A phenylalanine on a β-strand sits at the heart of the site that this nanobody covers on a DUF4286 domain-containing protein from Flavobacteriales. Every structure and outcome described here comes from computational prediction, and none has been measured.

Target sequence: MILYNTTFVVEEKIHDEWFEWLKEEHINDYLKSNCFIGARLGKITSHIEPGAVSYSLQFFSNNELTLDQFKNNFLAEIQQKSLQKYGTQVLAFTSEMDHIGDFS

Starting nanobody: ELQLVESGGGLVQAGGSLTVSCAASGRTISNDVVGWSRQAPGKERELVAVINEDGITAYADTVKGRFTISRDNAKNTLYLQMNSLKPEDTAMYYCAAGSAFRPPFKYWGQGTQVTVSG

The two are predicted to dock like this:
Amino acid sequence: MILYNTTFVVEEKIHDEWFEWLKEEHINDYLKSNCFIGARLGKITSHIEPGAVSYSLQFFSNNELTLDQFKNNFLAEIQQKSLQKYGTQVLAFTSEMDHIGDFS
Amino acid sequence: ELQLVESGGGLVQAGGSLTVSCAASGRTISNDVVGWSRQAPGKERELVAVINEDGITAYADTVKGRFTISRDNAKNTLYLQMNSLKPEDTAMYYCAAGSAFRPPFKYWGQGTQVTVSG
């Protein structure tokens, strides 16, 4: 399983509008690709830049092939939609992680 | 360690053009989100342009249509082409770089001064 993480850094003044759009449209754009089996959203509360709010959104893909299909067929349009709507007011930083295990 | 050095600032007439550059050293920035911020005296820092690792760009409304960000990965260098310059574009211009493991932008240059006279 591969974690496809995006860290968002959002200007505070557009946060409420952006957060509603994130939940109602942007997350669903990823899930409609059928390349992810789920997602996790967390608010980042430490080491944040003044005037900004930060989030980590992680999507779970079964394998590298399925993630590559998402990146090749869906990602560019999803990114372009966000950039057209919010420009530099919303920054997105992506990383990919192999899931090693859950411990308790 | 990544270092960023800006150059190409100077004095330019309103309506003119200027290109500023940011040379990166210590590692490549080809996989980073990189951008340009500016700060005028007594003003808050403003992020004016960004380009992600896939080459997708975004601009602040204040500069859209006038400024163009680009990246030359072979030279490890970021550019900002500024056209139709206005006196309100007068600022110190900073290059910045970051990634998912270093958000927001962790690495900043020292800045290059751009002064636009009417």
């Amino acid at each position: 399983m591969i974690l496809y993480n995006t860290t968002f850094v959002v200007e505070e003044k557009i946060h409420d509008e952006w957060f509603e759009w994130l939940k109602e449209e942007h997350i669903n754009d990823y899930l409609k690709s059928n390349c992810f089996i789920g997602a996790r959203l967390g608010k980042i509360t430490s080491h944040i830049e003044p005037g900004a709010v930060s989030y980590s959104l992680q999507f779970f893909s079964n394998n590298e092939l399925t993630l590559d299909q998402f990146k090749n067929n869906f990602l560019a349009e999803i990114q372009q939609k966000s950039l057209q709507k919010y420009g530099t007011q919303v920054l997105a930083f992506t990383s990919e992680m192999d899931h090693i295990g859950d411990f308790s | 360690e990544l270092q960023l050095v800006e150059s190409g600032g100077g004095l330019v007439q309103a309506g003119g053009s200027l290109t500023v550059s940011c040379a990166a050293s210590g590692r490549t920035i080809s996989n980073d989100v990189v951008g340009w911020s500016r700060q005028a005296p007594g003003k808050e820092r403003e992020l004016v342009a960004v380009i992600n690792e896939d080459g997708i760009t975004a601009y602040a409304d204040t500069v859209k249509g006038r400024f163009t960000i680009s990246r030359d990965n072979a030279k490890n260098t970021l550019y900002l082409q500024m056209n139709s310059l206005k006196p309100e574009d007068t600022a110190m211009y900073y290059c910045a770089a970051g990634s998912a493991f270093r958000p927001p932008f962790k690495y900043w240059g020292q800045g290059t001064q751009v002064t636009v006279s009417g």

Residues are numbered sequentially along each chain, not by an antibody scheme. The phenylalanine is target F93, and in the starting design it is surrounded by binder V33 of CDR1 and A100, P103 and F105 of CDR3. Nearby, target L91 meets binder L47, V50 and F105. In CDR2, binder E53 forms a hydrogen bond with target T94, while binder I56 rests against Q79 and L83 of a target helix.

## Variant 1: R102I

The CDR3 substitution R102I ranks worse than the starting design, which remains the current lead. The arginine has no stable partner on the target, whereas the isoleucine reaches target I44 and H47. This added contact brings no advantage, perhaps because a largely exposed position suits a charged side chain better than a hydrophobic one.

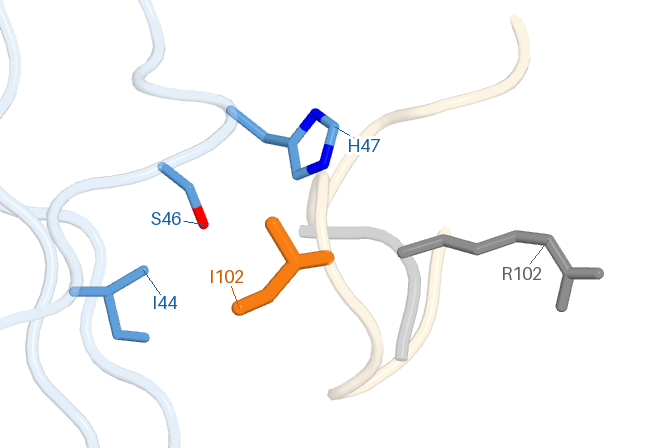
R102I near target I44, S46 and H47, with the old binder overlaid on the new pose, the old side chain in gray, the new one in orange and target residues in blue. The close-ups each come from a single predicted structure, whose polar contacts are dashed; the text follows the consensus of the predictions, so the two can differ.

## Variant 2: D54E/I56L

D54E/I56L, in CDR2, comes out ahead in the prediction and becomes the current lead. Binder D54 only grazes target L75 and Q79, while the longer glutamate settles against L75. Leucine at binder position 56 keeps the contacts with target Q79 and L83, and binder E53 gains a hydrogen bond to the backbone of target T94. The pair may fit the helix better, but the two contributions cannot be separated.

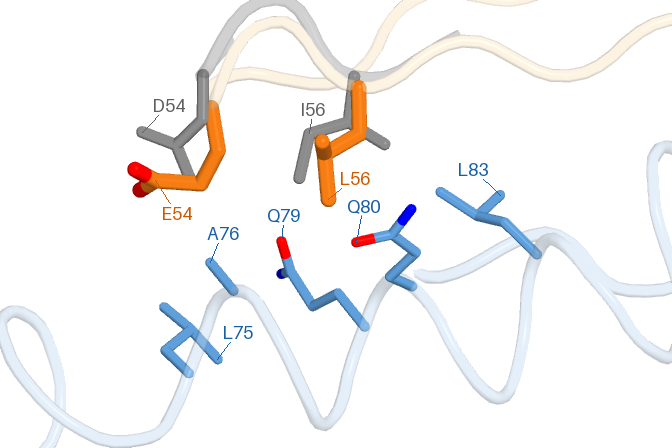
D54E/I56L beside target L75, A76, Q79, Q80 and L83.

## Variant 3: V34L

With V34L in CDR1, the nanobody is predicted to bind more tightly, and the substitution is carried forward. Neither side chain makes lasting contact with the target. Elsewhere, binder E53 loses its bond to the target T94 backbone, binder A100 leaves T94, and binder F105 leaves target F93. These changes do not explain the gain, which may arise from packing within the nanobody.

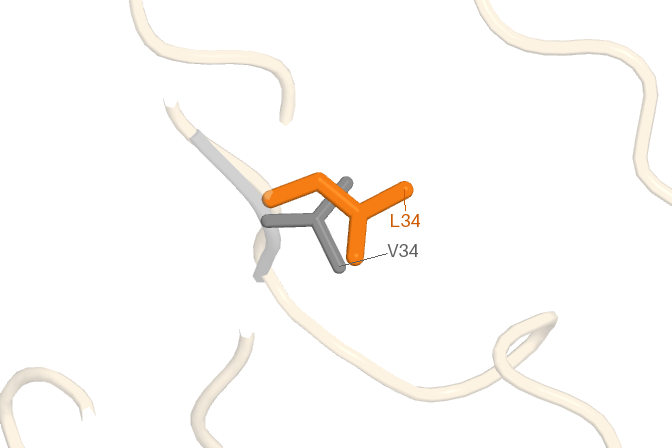
V34L, with no target residue close enough to be drawn.

## Variant 4: A100P

A100P, in CDR3, ranks worse than the current lead, V34L/D54E/I56L. The alanine lies against target F93, whereas the proline meets target T94 and S95 further along the strand. Binder F105 regains F93. Proline restricts the backbone and removes an amide hydrogen, so it may hold the loop in a less suitable shape.

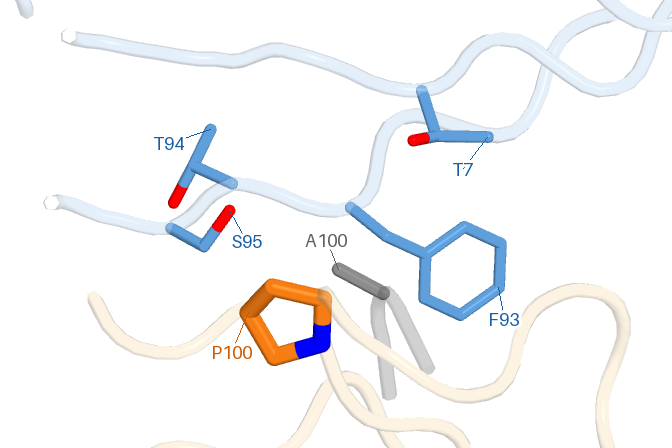
A100P with target T7, F93, T94 and S95.

## Variant 5: G98W

Introducing G98W into CDR3 gives a variant predicted to bind more weakly. The glycine is at the fringe of target F93, and the tryptophan covers both L91 and F93 on the target. However, binder A100 and P103 lose F93, and binder F105 loses L91. The bulky indole appears to displace neighbours that already cover this hydrophobic patch.

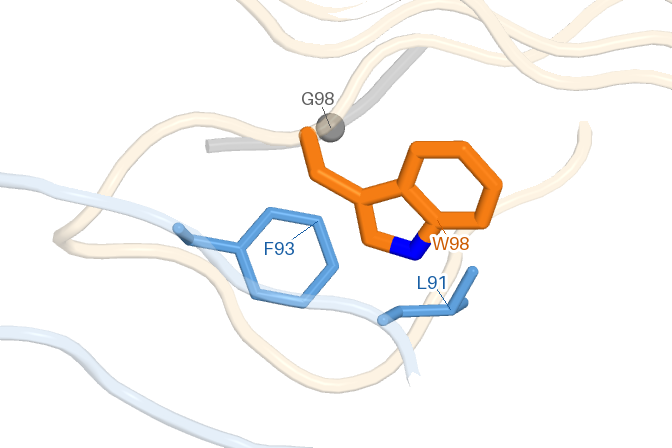
G98W next to target L91 and F93.

## Variant 6: Y59F/P104I

Y59F/P104I, which alters CDR2 and CDR3, comes out behind in the prediction. Either ring at binder position 59 only brushes target T88. Binder P104 spans target V9, E49 and F93, of which the isoleucine keeps only E49. Binder A100 gains target S95, but binder E53 loses its hydrogen bond to target T94. The contacts point toward the loss of proline, although this variant does not isolate it.

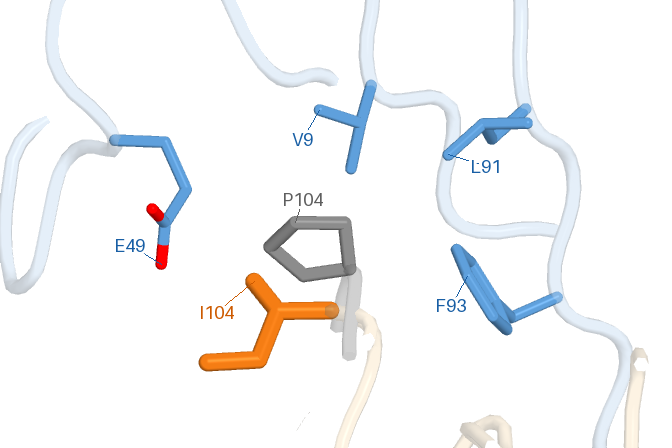
P104I among target V9, E49, L91 and F93.

## Variant 7: N52Q/L56F

The CDR2 pair N52Q/L56F ranks far worse than the current lead. Binder N52 forms a hydrogen bond with target Q79; the longer glutamine lacks it and lies loosely near target L83, V90 and A92. Binder F56 meets target A76, Q79 and L83, as the leucine does. Binder A58 loses target L83, while binder A100 gains target T94. A misplaced amide and a crowding ring are both plausible causes.

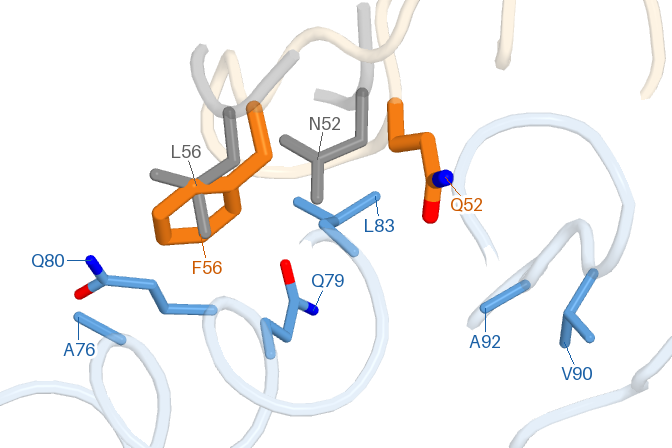
N52Q/L56F with target A76, Q79, L83, V90 and A92.

## Variant 8: A58M/Y59N

A58M/Y59N, also in CDR2, falls far behind in the prediction. In the current lead, binder A58 sits against target L83 and G87, where the helix gives way to a loop, and binder Y59 skims target T88. The variant cannot be placed reliably on the target, so its contacts are unknown. Methionine may be too large for this spot, though removing the aromatic ring could also matter.

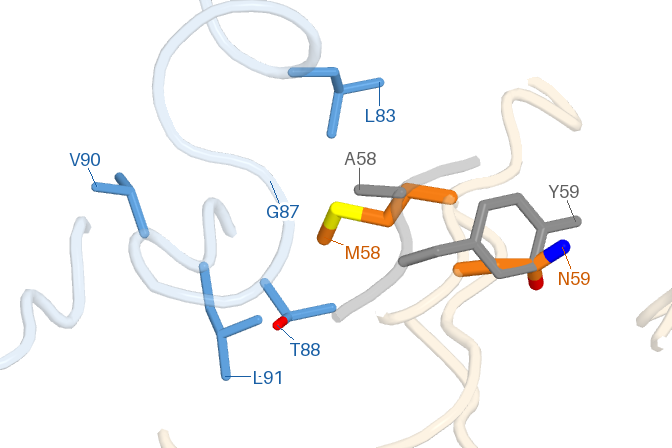
A58M/Y59N with target L83, G87, T88, V90 and L91.

## Variant 9: V33Y

The CDR1 variant V33Y is predicted to bind more weakly than the current lead. The valine touches target F93, and the tyrosine extends this to target L91 and A92. Binder A100 also picks up target T94 and S95. The broader contact does not account for the result; one possibility is that the ring fits the centre of the interface only with strain.

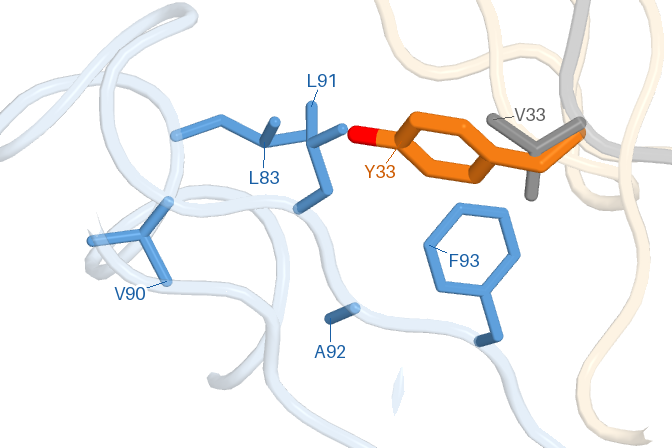
V33Y facing target L83, V90, L91, A92 and F93.

## Variant 10: S99M

S99M, in CDR3, ranks worse. Serine and methionine both make only marginal contact with target F93, while binder A100 gains target T94 and binder F101 gains target N5 and M97. The contacts offer no clear cause, although the larger hydrophobic side chain finds little target surface to cover.

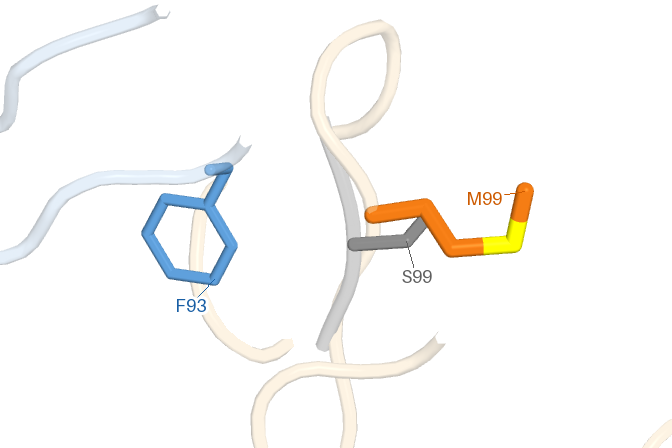
S99M near target F93.

## Variant 11: F105M

With F105M in CDR3, the nanobody is predicted to bind far more weakly. The phenylalanine rests on target L91, and the methionine reaches both L91 and target F93. Since no partner is lost, shape is a likelier explanation: a flat, rigid ring may cover L91 and support CDR3 in a way that a flexible chain cannot.

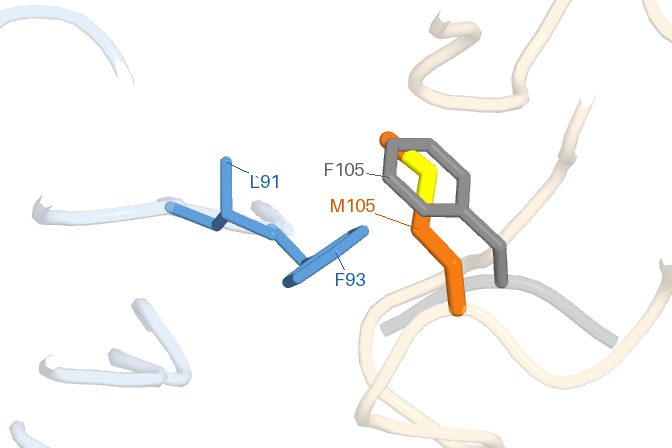
F105M alongside target L91 and F93.

## Variant 12: E54T/P104Y

Combining CDR2 and CDR3 substitutions in E54T/P104Y gives a variant that ranks far worse. The threonine forms a hydrogen bond with target Q79, which the glutamate scarcely reaches. The tyrosine keeps target E49 but gives up the proline's contacts with target V9 and F93, and binder P103 also leaves F93. This resembles the pattern with P104I, although a second substitution again clouds the cause.

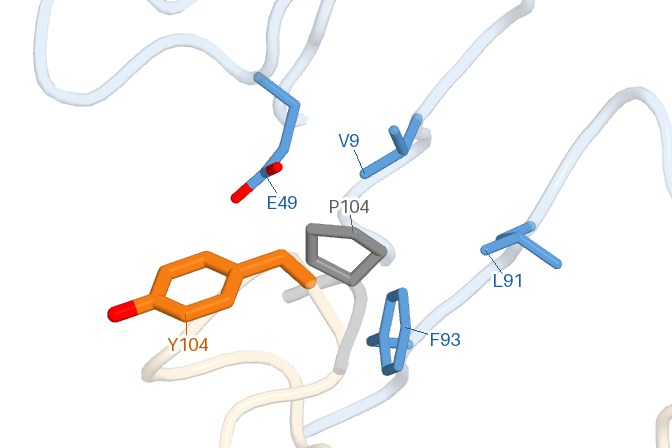
P104Y with target V9, E49, L91 and F93.

## Variant 13: A58G

A58G, in CDR2, ranks better and joins the current lead. The alanine presses against target L83 and G87, whereas the glycine only skirts these and target T88. The backbone of binder framework residue L47 gains a hydrogen bond to T88, and binder L56 loses L83. Removing the methyl group may let the target loop settle closer to the framework.

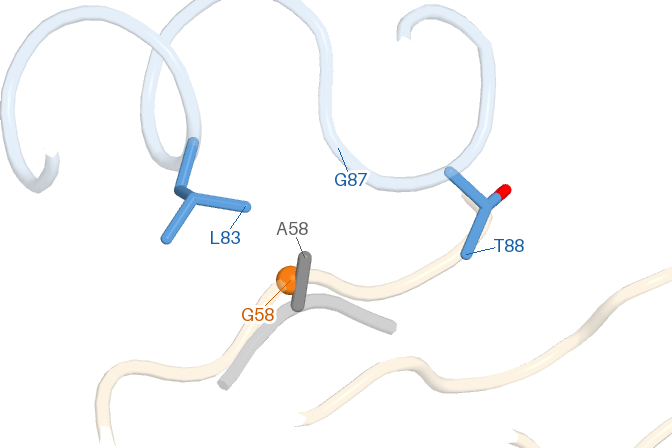
A58G opposite target L83, G87 and T88.

## Variant 14: V33S/Y59T

V33S/Y59T, in CDR1 and CDR2, comes out far behind the current lead, now V34L/D54E/I56L/A58G, in the prediction. The serine still meets target F93, and binder position 59 stays at the margin of target G87 and T88. Binder V50 shifts from target L91 to T88, and binder F105 gains F93. A polar hydroxyl is probably a poorer partner for F93 than valine, but the missing tyrosine ring may also contribute.

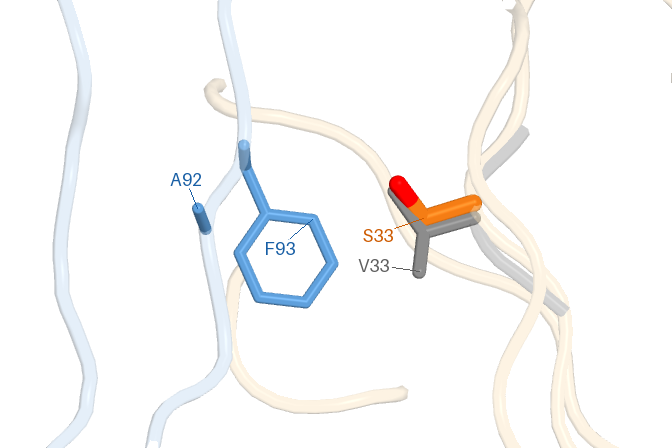
V33S beside target A92 and F93.

## Variant 15: S99R/P104N

The CDR3 pair S99R/P104N is predicted to bind more weakly. Arginine, like serine, hardly engages target F93. The asparagine retains target V9 but loses E49 and F93, and binder P103 also leaves F93. Binder V50 moves from target L91 to T88, and binder A100 gains target T94 and S95. Every replacement of binder P104 thus loses F93, suggesting that proline shapes this turn, although none is tested alone.

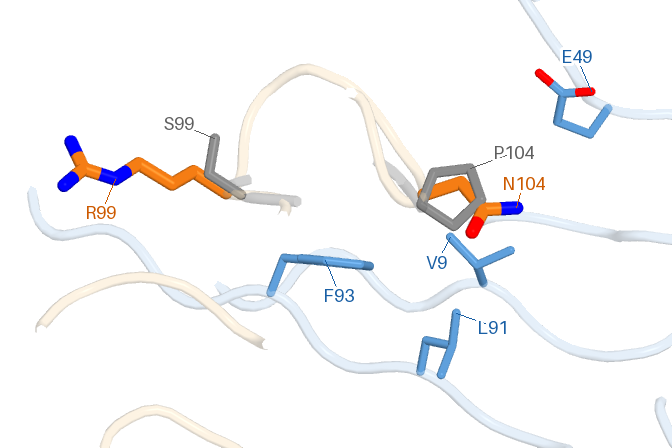
S99R/P104N near target V9, E49, L91 and F93.

## Variant 16: V50E

V50E, in CDR2, ranks far worse. The valine makes a hydrophobic contact with target L91, whereas the glutamate lies against target L83 instead. Binder P104 loses target F93, and binder A100 gains target S95. The likely cost is a carboxylate partly buried beside leucines, which cannot replace the water it gives up.

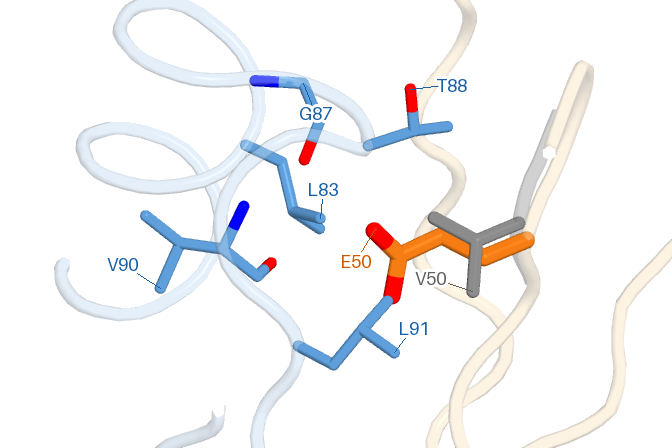
V50E among target L83, G87, T88, V90 and L91.

## Variant 17: Y59F

On its own, the CDR2 substitution Y59F ranks about level with the current lead and is not retained. Both rings lightly touch target G87 and T88. Binder V50 gains T88 and binder L56 gains target Q80, while binder P104 loses target V9. The hydroxyl appears dispensable, which points to P104I as the liability in variant 6, although that variant has a different parent.

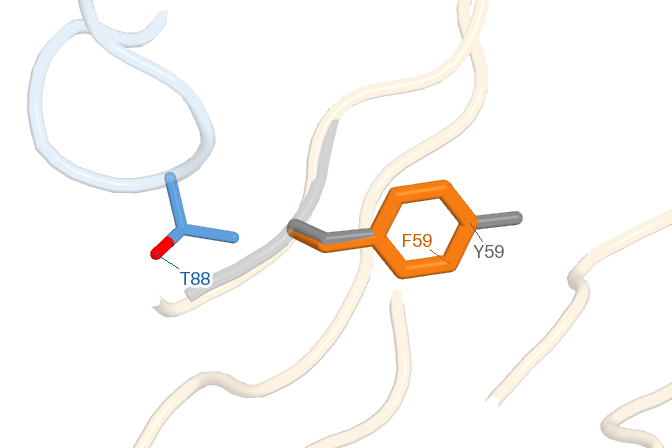
Y59F next to target T88.

## Variant 18: L56F/G98D

L56F/G98D, in CDR2 and CDR3, is predicted to bind far more weakly. The phenylalanine keeps the leucine's contacts with target A76 and Q79 and adds Q80. The aspartate lies against target F93, which the glycine only grazes. Binder P104 loses F93, binder V50 trades target L91 for T88, and binder F101 gains target S95. A charge against F93 is plausibly unfavorable, but both variants containing L56F rank far worse, so either substitution could be responsible.

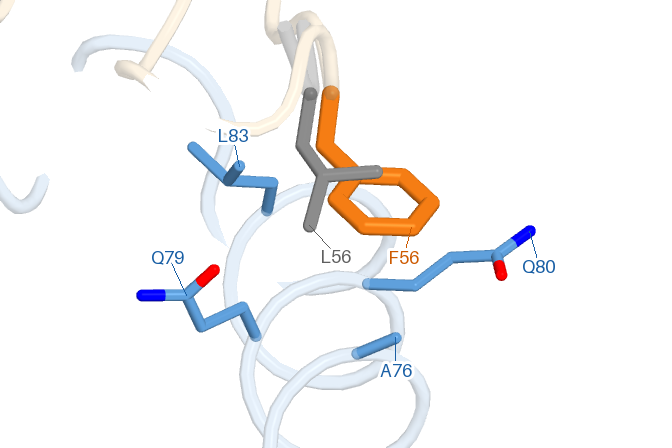
L56F with target A76, Q79, Q80 and L83.

## The resulting design

The best design overall is variant 13, V34L/D54E/I56L/A58G. It ranks far better than the starting nanobody, and its interface is predicted with confidence.

Final sequence: ELQLVESGGGLVQAGGSLTVSCAASGRTISNDVLGWSRQAPGKERELVAVINEEGLTGYADTVKGRFTISRDNAKNTLYLQMNSLKPEDTAMYYCAAGSAFRPPFKYWGQGTQVTVSG

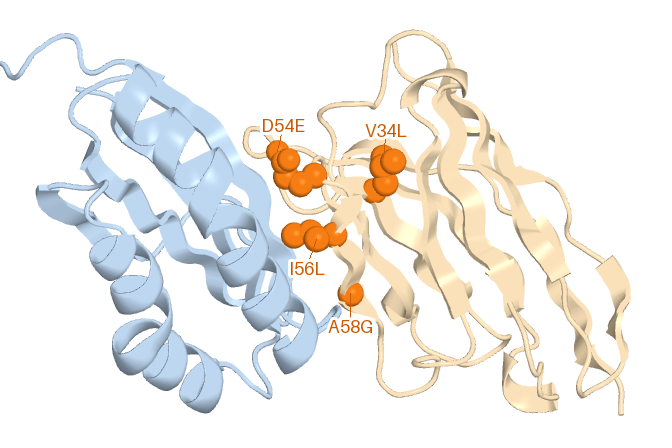
The final complex, with the target in pale blue, the binder in pale orange and the side chains of V34L/D54E/I56L/A58G as orange spheres.

The predictions favor a binder that covers target F93 and L91 with closely fitting nonpolar side chains. Binder V33, A100, P103 and P104 surround F93, while binder L47, V50 and F105 cover L91. The preferred residues are compact at positions 33, 50 and 100, aromatic at 105 and probably proline at 104. Hydrogen bonds border this core, linking binder N52 to target Q79, binder E53 to target T94, the binder L47 backbone to target T88, and binder K64 to the target Q84 backbone.

Along the target helix and the following loop, the predictions favor binder E54 together with L56, and glycine at 58; either tyrosine or phenylalanine serves at 59. Leucine is preferred at binder position 34 despite having no stable target contact.

The predictions disfavor a negative charge at binder position 50, large rings at 33 and 98, proline at 100, and the hydrophobic replacements tried at 99 and 102. Paired substitutions also cast doubt on glutamine at 52, phenylalanine at 56, methionine at 58, small polar residues at 33 and 59, and aspartate at 98. Extra contact alone is a poor guide on this target, since several side chains that reach more of its surface come out behind in the prediction.